The starting design is an 81-residue minibinder that rests against its target, a SnoaL-like domain-containing protein from the Asgard group, mainly through helix 2, helix 3 and the loop between them.

Target sequence: MLTTNPKLIAEVKSFFEEFVAAYPKDDLDRYLNLFSQDENLVMFGTSHKWLGWEEYKTAPAEEKERLGEITLTYDWLKINTHESVAWIASEVKVQFKVGEEWRIIPARLTGVVKKFQDKWKIVQGHISVSG

Starting design: SKEEFRRMSIEEKRAAMLADMDEVIEHMVDDPSELFAFAALLSDHPLDPNDPEDVRLRREMRAEFRERRRRARERREREAQ

Folding the sequences together gives this model.
């Protein structure tokens, strides 16, 4: 079932880099446009779930409002592709301010992306922290 | 520093975490994820998951964090009325 396709892997890696770079900033539409905006989207946060775009669409802005500037980086990224679908896993670091101090929280990220009309979109995502 | 924290006795670790706890809660009281807010506390207070004393301390701090956060959220709600 799994195939190795270097061009698809490169495309998904570029998509992931865009996801990391666009992680809620002032240009919120840049981030929101990375998601499949339909009822089948599923997102899990550290203690929340959103079923469908209508539930999820306000979550990134709310997170940015609560946490301010967030910088996302990753330690490693694993990409698997099959036809127009890819699934990914990564360990990421979430950096933001608590008061005047920057804090860095390690997190685990998995996701599924699908290519629609030559554009990759997130169709499922899950982030967890060791609490 | 994280290195200094790792070298602390269990009592010193407890004191350091409690001292930072109210600061974290103050700035993250409105975050709906208790777990994420607690992870922010842990980010500067690395506990060893293989050390039974550190595991017990983590559980104790999680419970204290939950209670203090709950009280802070109740105060925030009363003040907003």

The binder's M28, L35, F36 and A39 cover a largely nonpolar surface that includes target L67, F96, I105 and V129. Around it, binder D31 pairs with target R66, and binder D20 and D44 pair with target R103. All structures and binding outcomes here are computed, and none is measured. Each design is compared with its parent, the best design so far, and mutations are always in the binder.

Problem: D to A at position 31 and P to I at position 32 alter the loop, where D31 forms a salt bridge with target R66 and P32 rests against it. Is this design worth synthesizing for tighter binding?

Solution: No, it is predicted to bind far worse. No reliable bound arrangement emerges. Losing the charge pair, the rigid proline or both may be responsible.

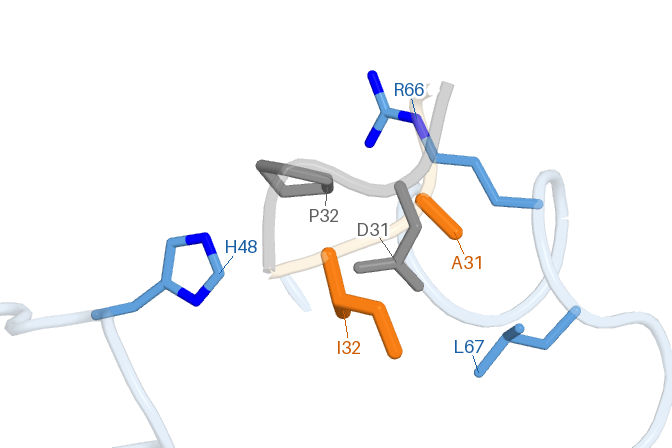
D to A at position 31 and P to I at position 32, with old side chains gray, new ones orange, and target H48, R66 and L67 blue. Throughout, dashed lines are the polar contacts of just the one model drawn; the discussion ignores those that don't recur across predictions.

Problem: R to K at position 62 changes a helix 4 residue that grazes target G131. Is it worth pursuing?

Solution: Not for binding, which is predicted to stay about the same. Lysine keeps the charge and the marginal contact, so the target probably sees little difference.

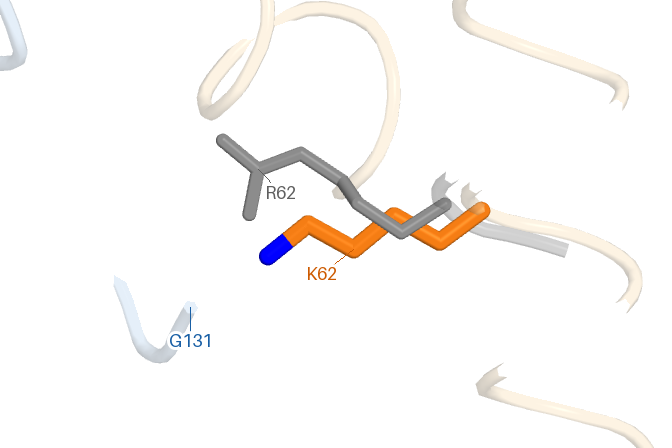
R to K at position 62, near target G131.

Problem: H to V at position 27 comes with S to I at position 43. H27 lies against target V98 and G99, while S43 skims target R103 and I104. True or false: this design would outperform the parent.

Solution: False, it is predicted to fall far short. It cannot be placed confidently on the target, so contacts cannot show which mutation does the harm.

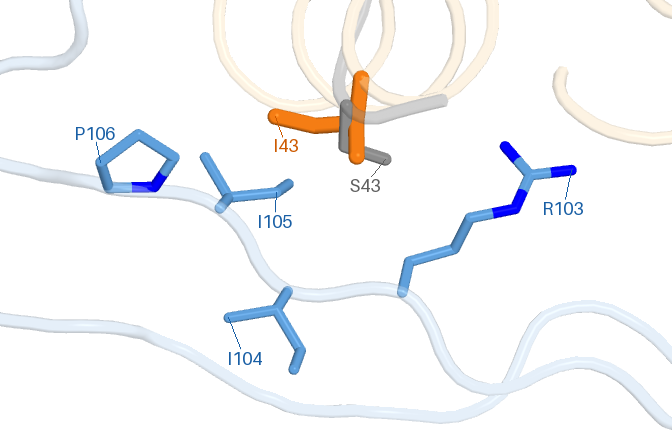
S to I at position 43, with target R103, I104, I105 and P106.

Problem: E to W at position 23 accompanies F to M at position 36. E23 hardly reaches target V98 and G99, whereas F36 nestles among target T46, L67, F96 and I105. Is stronger binding likely?

Solution: No, the predicted effect is about neutral. W23 packs against V98 and G99 and hydrogen-bonds to the V98 backbone, while M36 loses L67. A gain and a loss may cancel, or neither may matter much.

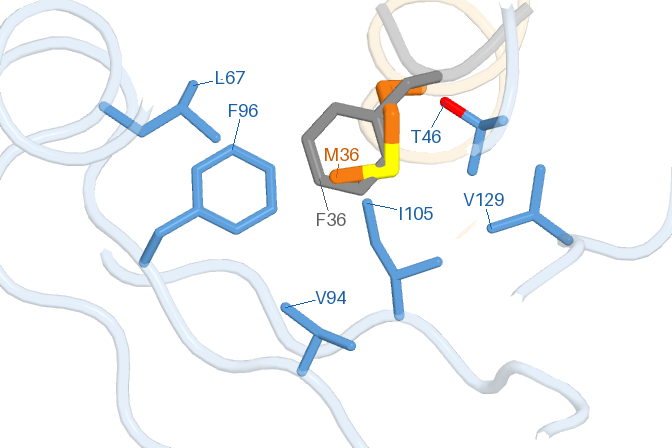
F to M at position 36, among target T46, L67, F96 and I105.

Problem: Suppose L to D at position 35 replaces the helix 3 leucine lying on target V129 and G131. What happens to binding?

Solution: Predicted binding stays roughly put. D35 only brushes those residues, but new contacts elsewhere, including binder S43 with target R103, may compensate.

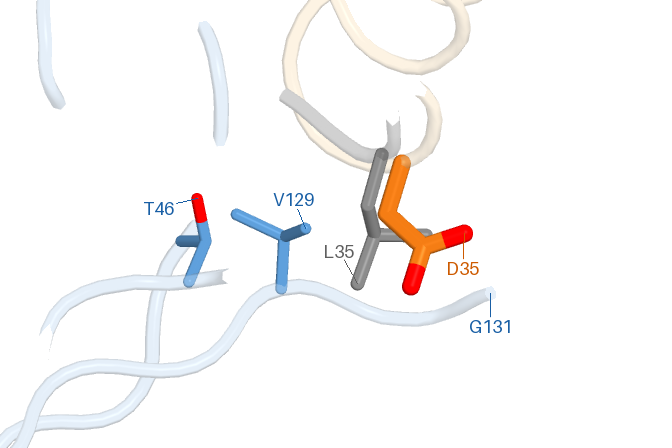
L to D at position 35, with target T46, V129 and G131.

Problem: D to S at position 31 is paired with A to S at position 40. D31 forms a salt bridge with target R66, and A40 makes a backbone hydrogen bond to target R103. How is binding affected?

Solution: Negatively, by prediction. S40 keeps the backbone bond, but S31 scarcely reaches R66. The missing salt bridge is a plausible cause, though the mutations are not separated.

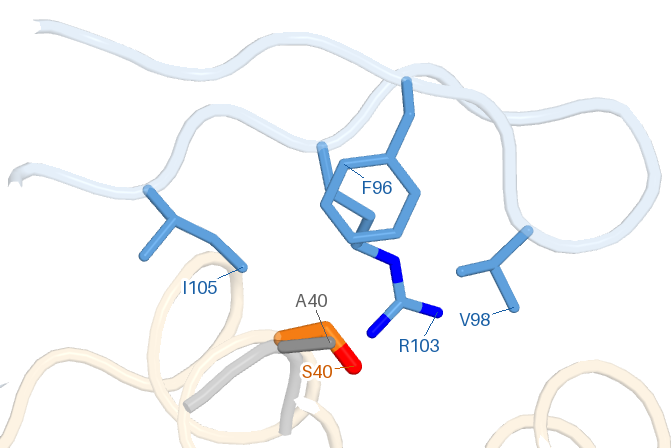
A to S at position 40, with target F96, V98, R103 and I105.

Problem: P to I at position 32, on its own, replaces the proline resting on target R66. Does it merit synthesis as a tighter binder?

Solution: No, it is expected to bind worse. I32 makes little contact with R66, binder D31 loses its salt bridge, and binder F36 leaves target T46. Proline's restricted backbone may hold the loop in a shape that positions its neighbours.

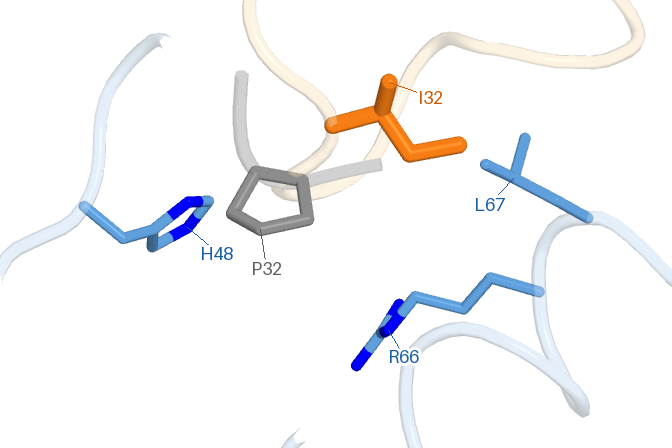
P to I at position 32, beside target H48, R66 and L67.

Problem: D to Y at position 31 trades the aspartate paired with target R66 for an aromatic residue. Is this worth pursuing?

Solution: Yes, it is predicted to bind better, and it becomes the parent. Y31 packs against target E63, R66 and L67 and hydrogen-bonds to E63, while binder F36 gains target V129. A ring laid along the target helix probably offers more than a salt bridge that must compete with water.

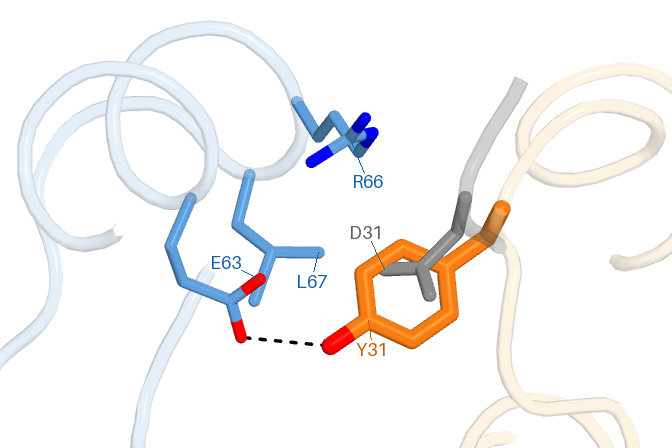
D to Y at position 31, beside target E63, R66 and L67.

Problem: P to V at position 32 changes the residue next to Y31 that leans on target R66. True or false: this design would beat the parent.

Solution: False, predicted binding is far worse. No dependable complex is found. Like isoleucine, valine is nonpolar but lacks proline's ring, which again suggests that loop shape matters.

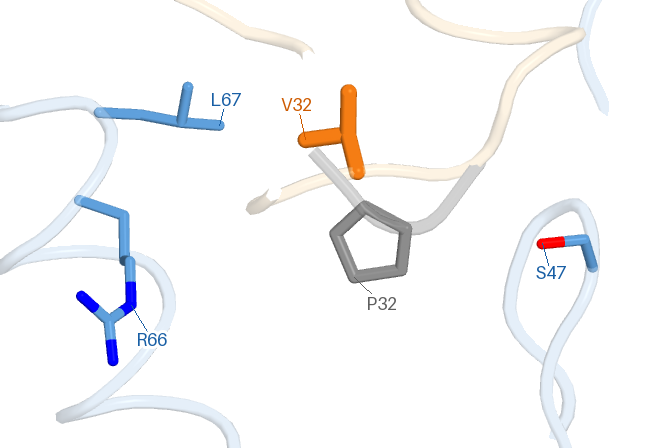
P to V at position 32, with target S47, R66 and L67.

Problem: S to D at position 43 puts a negative charge where serine lightly touches target R103, I104 and I105. Is it likely to strengthen binding?

Solution: No, it is predicted to weaken it. D43 packs against R103 and I104 and hydrogen-bonds to the I104 backbone, while binder A39 loses target V129. These contacts do not readily explain the decline, although partly burying a charge beside binder D44 may be costly.

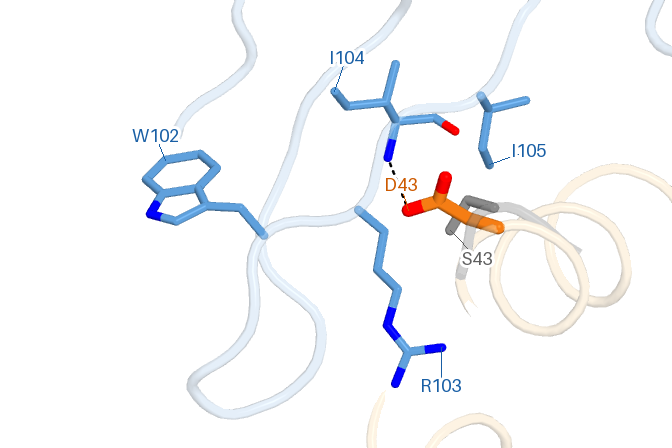
S to D at position 43, with target W102, R103, I104 and I105.

Problem: Y to W at position 31 enlarges the ring that lies on target E63, R66 and L67 and hydrogen-bonds to E63. What happens to binding?

Solution: Modelled binding decreases. W31 still meets R66 and L67 but loses both the packing and the bond with E63. Tyrosine's shape and hydroxyl seem to matter beyond aromatic bulk.

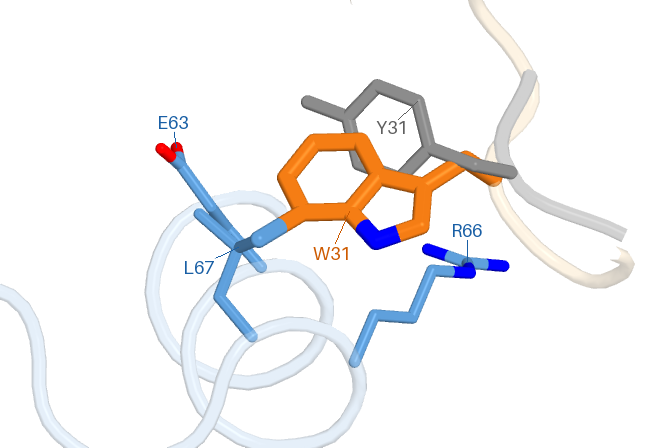
Y to W at position 31, beside target E63, R66 and L67.

Problem: M to W at position 28 replaces the helix 2 methionine that sits against target F96. How does binding respond?

Solution: Very negatively, in the prediction. The design has no trustworthy placement on the target. A rigid indole may not fit where flexible methionine does.

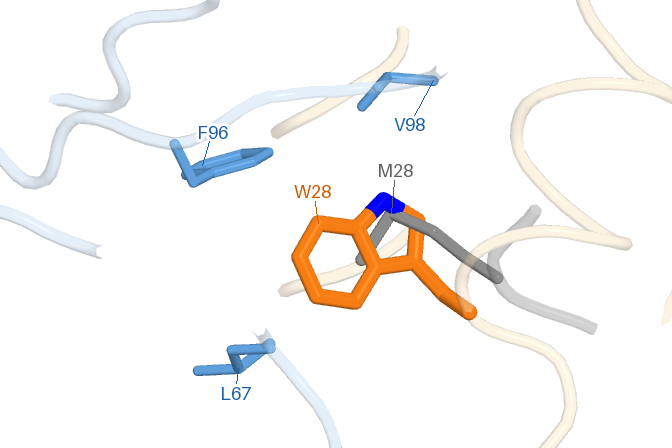
M to W at position 28, near target L67, F96 and V98.

Problem: P to V at position 32 is combined with L to G at position 35. P32 contacts target R66, and L35 covers target V129 and G131. Is this design worth making for tighter binding?

Solution: No, it is predicted to bind far worse. V32 shifts to target L67, G35 only grazes V129, and binder Y31 loses its hold on target E63. The valine is already very damaging alone, so glycine's share is unclear.

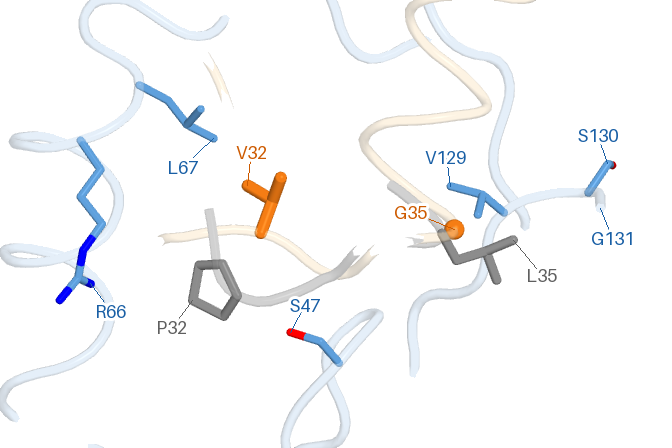
P to V at position 32 and L to G at position 35, with target R66, L67, V129 and G131.

Problem: D to Q at position 20 changes the helix 2 residue that forms a salt bridge with target R103. Is it worth taking further?

Solution: No, computed binding is worse. Neutral Q20 hardly contacts R103, and binder A39 loses target V129. New contacts from binder S43 to target R103 and I104 apparently cannot replace the charge pair.

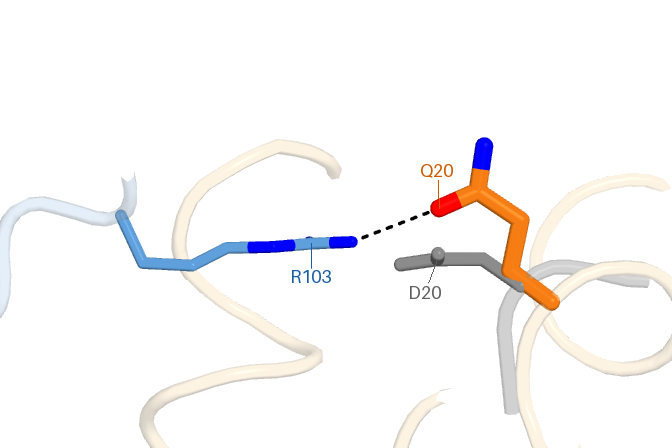
D to Q at position 20, beside target R103.

Problem: F to L at position 36 and A to H at position 39 both alter helix 3. F36 touches target T46, L67, F96, I105 and V129, and A39 touches I105 and V129. True or false: this design would outperform the parent.

Solution: True, it is predicted to bind better, and both mutations carry forward. L36 keeps only I105, while H39 retains its partners, adds target S130 and hydrogen-bonds to that residue's backbone. Binder M28 gains target V98, and binder S43 engages target R103 and I104. Redistributing bulk may seat the helix better, but neither mutation can be credited alone.

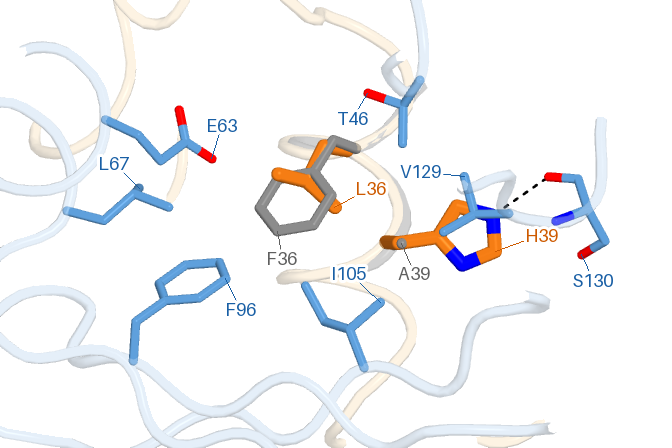
F to L at position 36 and A to H at position 39, with target T46, L67, F96, I105, V129 and S130.

Problem: V to P at position 24 changes a helix 2 residue in faint contact with target V98 and R103. Is tighter binding likely?

Solution: No, it is predicted to be far weaker. No convincing bound structure appears. Proline lacks the amide hydrogen a helix needs, so it probably distorts the segment carrying binder D20, H27 and M28.

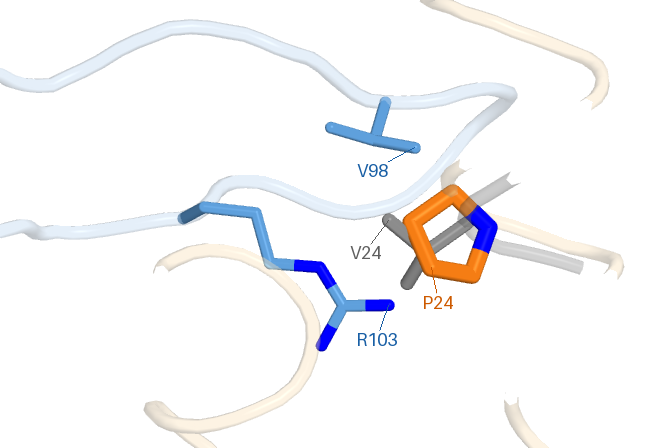
V to P at position 24, near target V98 and R103.

Problem: Suppose Y to S at position 31 keeps a hydroxyl but removes the ring lying on target E63, R66 and L67. What happens to binding?

Solution: Predicted binding drops. S31 just brushes R66, the hydrogen bond to E63 is gone, and binder S43 loses its grip on target R103 and I104. Serine is probably too short to do tyrosine's job.

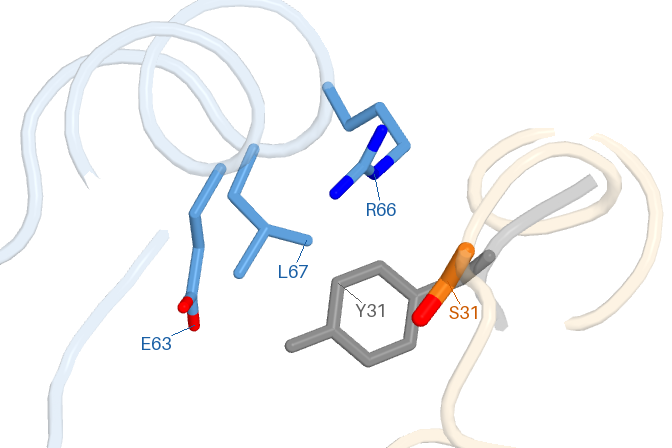
Y to S at position 31, beside target E63, R66 and L67.

Problem: P to E at position 32 places an acid where proline meets target R66. How is binding affected?

Solution: Negatively, according to the prediction. E32 settles against target H48 and forms no salt bridge with R66. As with isoleucine and valine, losing proline's backbone constraint is the likely cost.

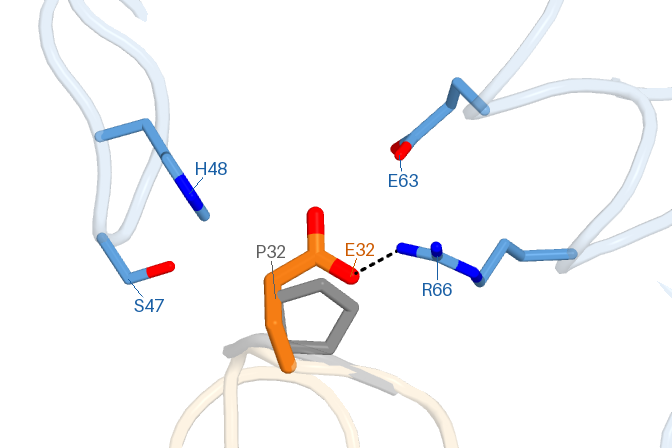
P to E at position 32, with target S47, H48, E63 and R66.

Problem: D to P at position 44 replaces a loop aspartate that packs and forms a salt bridge with target R103, close to the like-charged target E101. Is this design worth synthesizing?

Solution: Yes, it is predicted to bind better, and the mutation is kept. P44 still lies against R103, and binder A40 gains packing with target F96 and R103, though binder M28 loses target V98. Relief of repulsion and a stiffer loop may together outweigh the lost salt bridge.

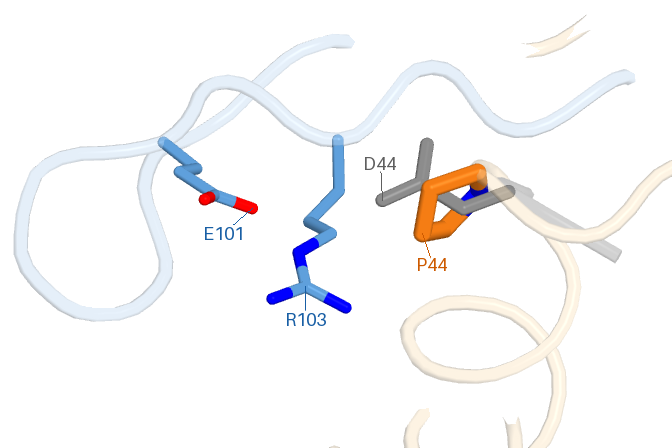
D to P at position 44, near target E101 and R103.

The best design overall carries D to Y at position 31, F to L at position 36, A to H at position 39 and D to P at position 44. It is predicted to bind far better than the start, with a confidently modelled interface.

Final design: SKEEFRRMSIEEKRAAMLADMDEVIEHMVDYPSELLAFHALLSPHPLDPNDPEDVRLRREMRAEFRERRRRARERREREAQ

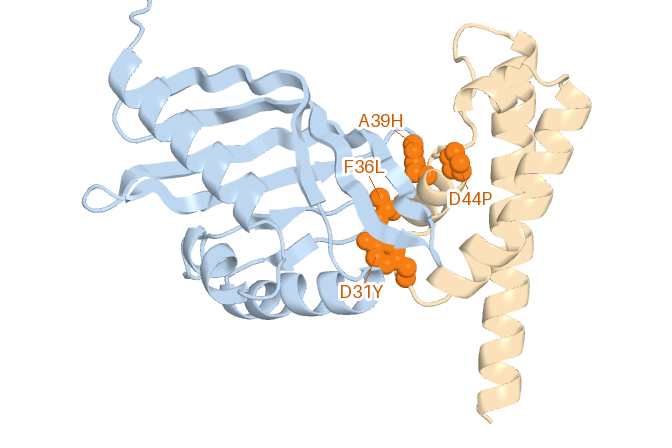
The final complex, with the target pale blue, the binder pale orange and the side chains that differ from the start as orange spheres.

Against this target, the predictions favor tyrosine at binder position 31, lying along target E63, R66 and L67 and hydrogen-bonding to E63, followed by proline at 32. On helix 3 they favor leucine at 36 together with histidine at 39, covering target I105, V129 and S130. Around target R103 they favor an acid at binder position 20, small residues at 40 and 43 that make hydrogen bonds involving the backbone, and proline over aspartate at 44, near target E101. Binder H27 and M28 complete the surface over target F96, V98 and G99, while positions 23, 35 and 62 appear more tolerant.

The predictions argue against replacing binder P32, using serine or tryptophan at 31, crowding position 28 with tryptophan, removing the charge at 20, adding an acid at 43, or putting proline inside helix 2.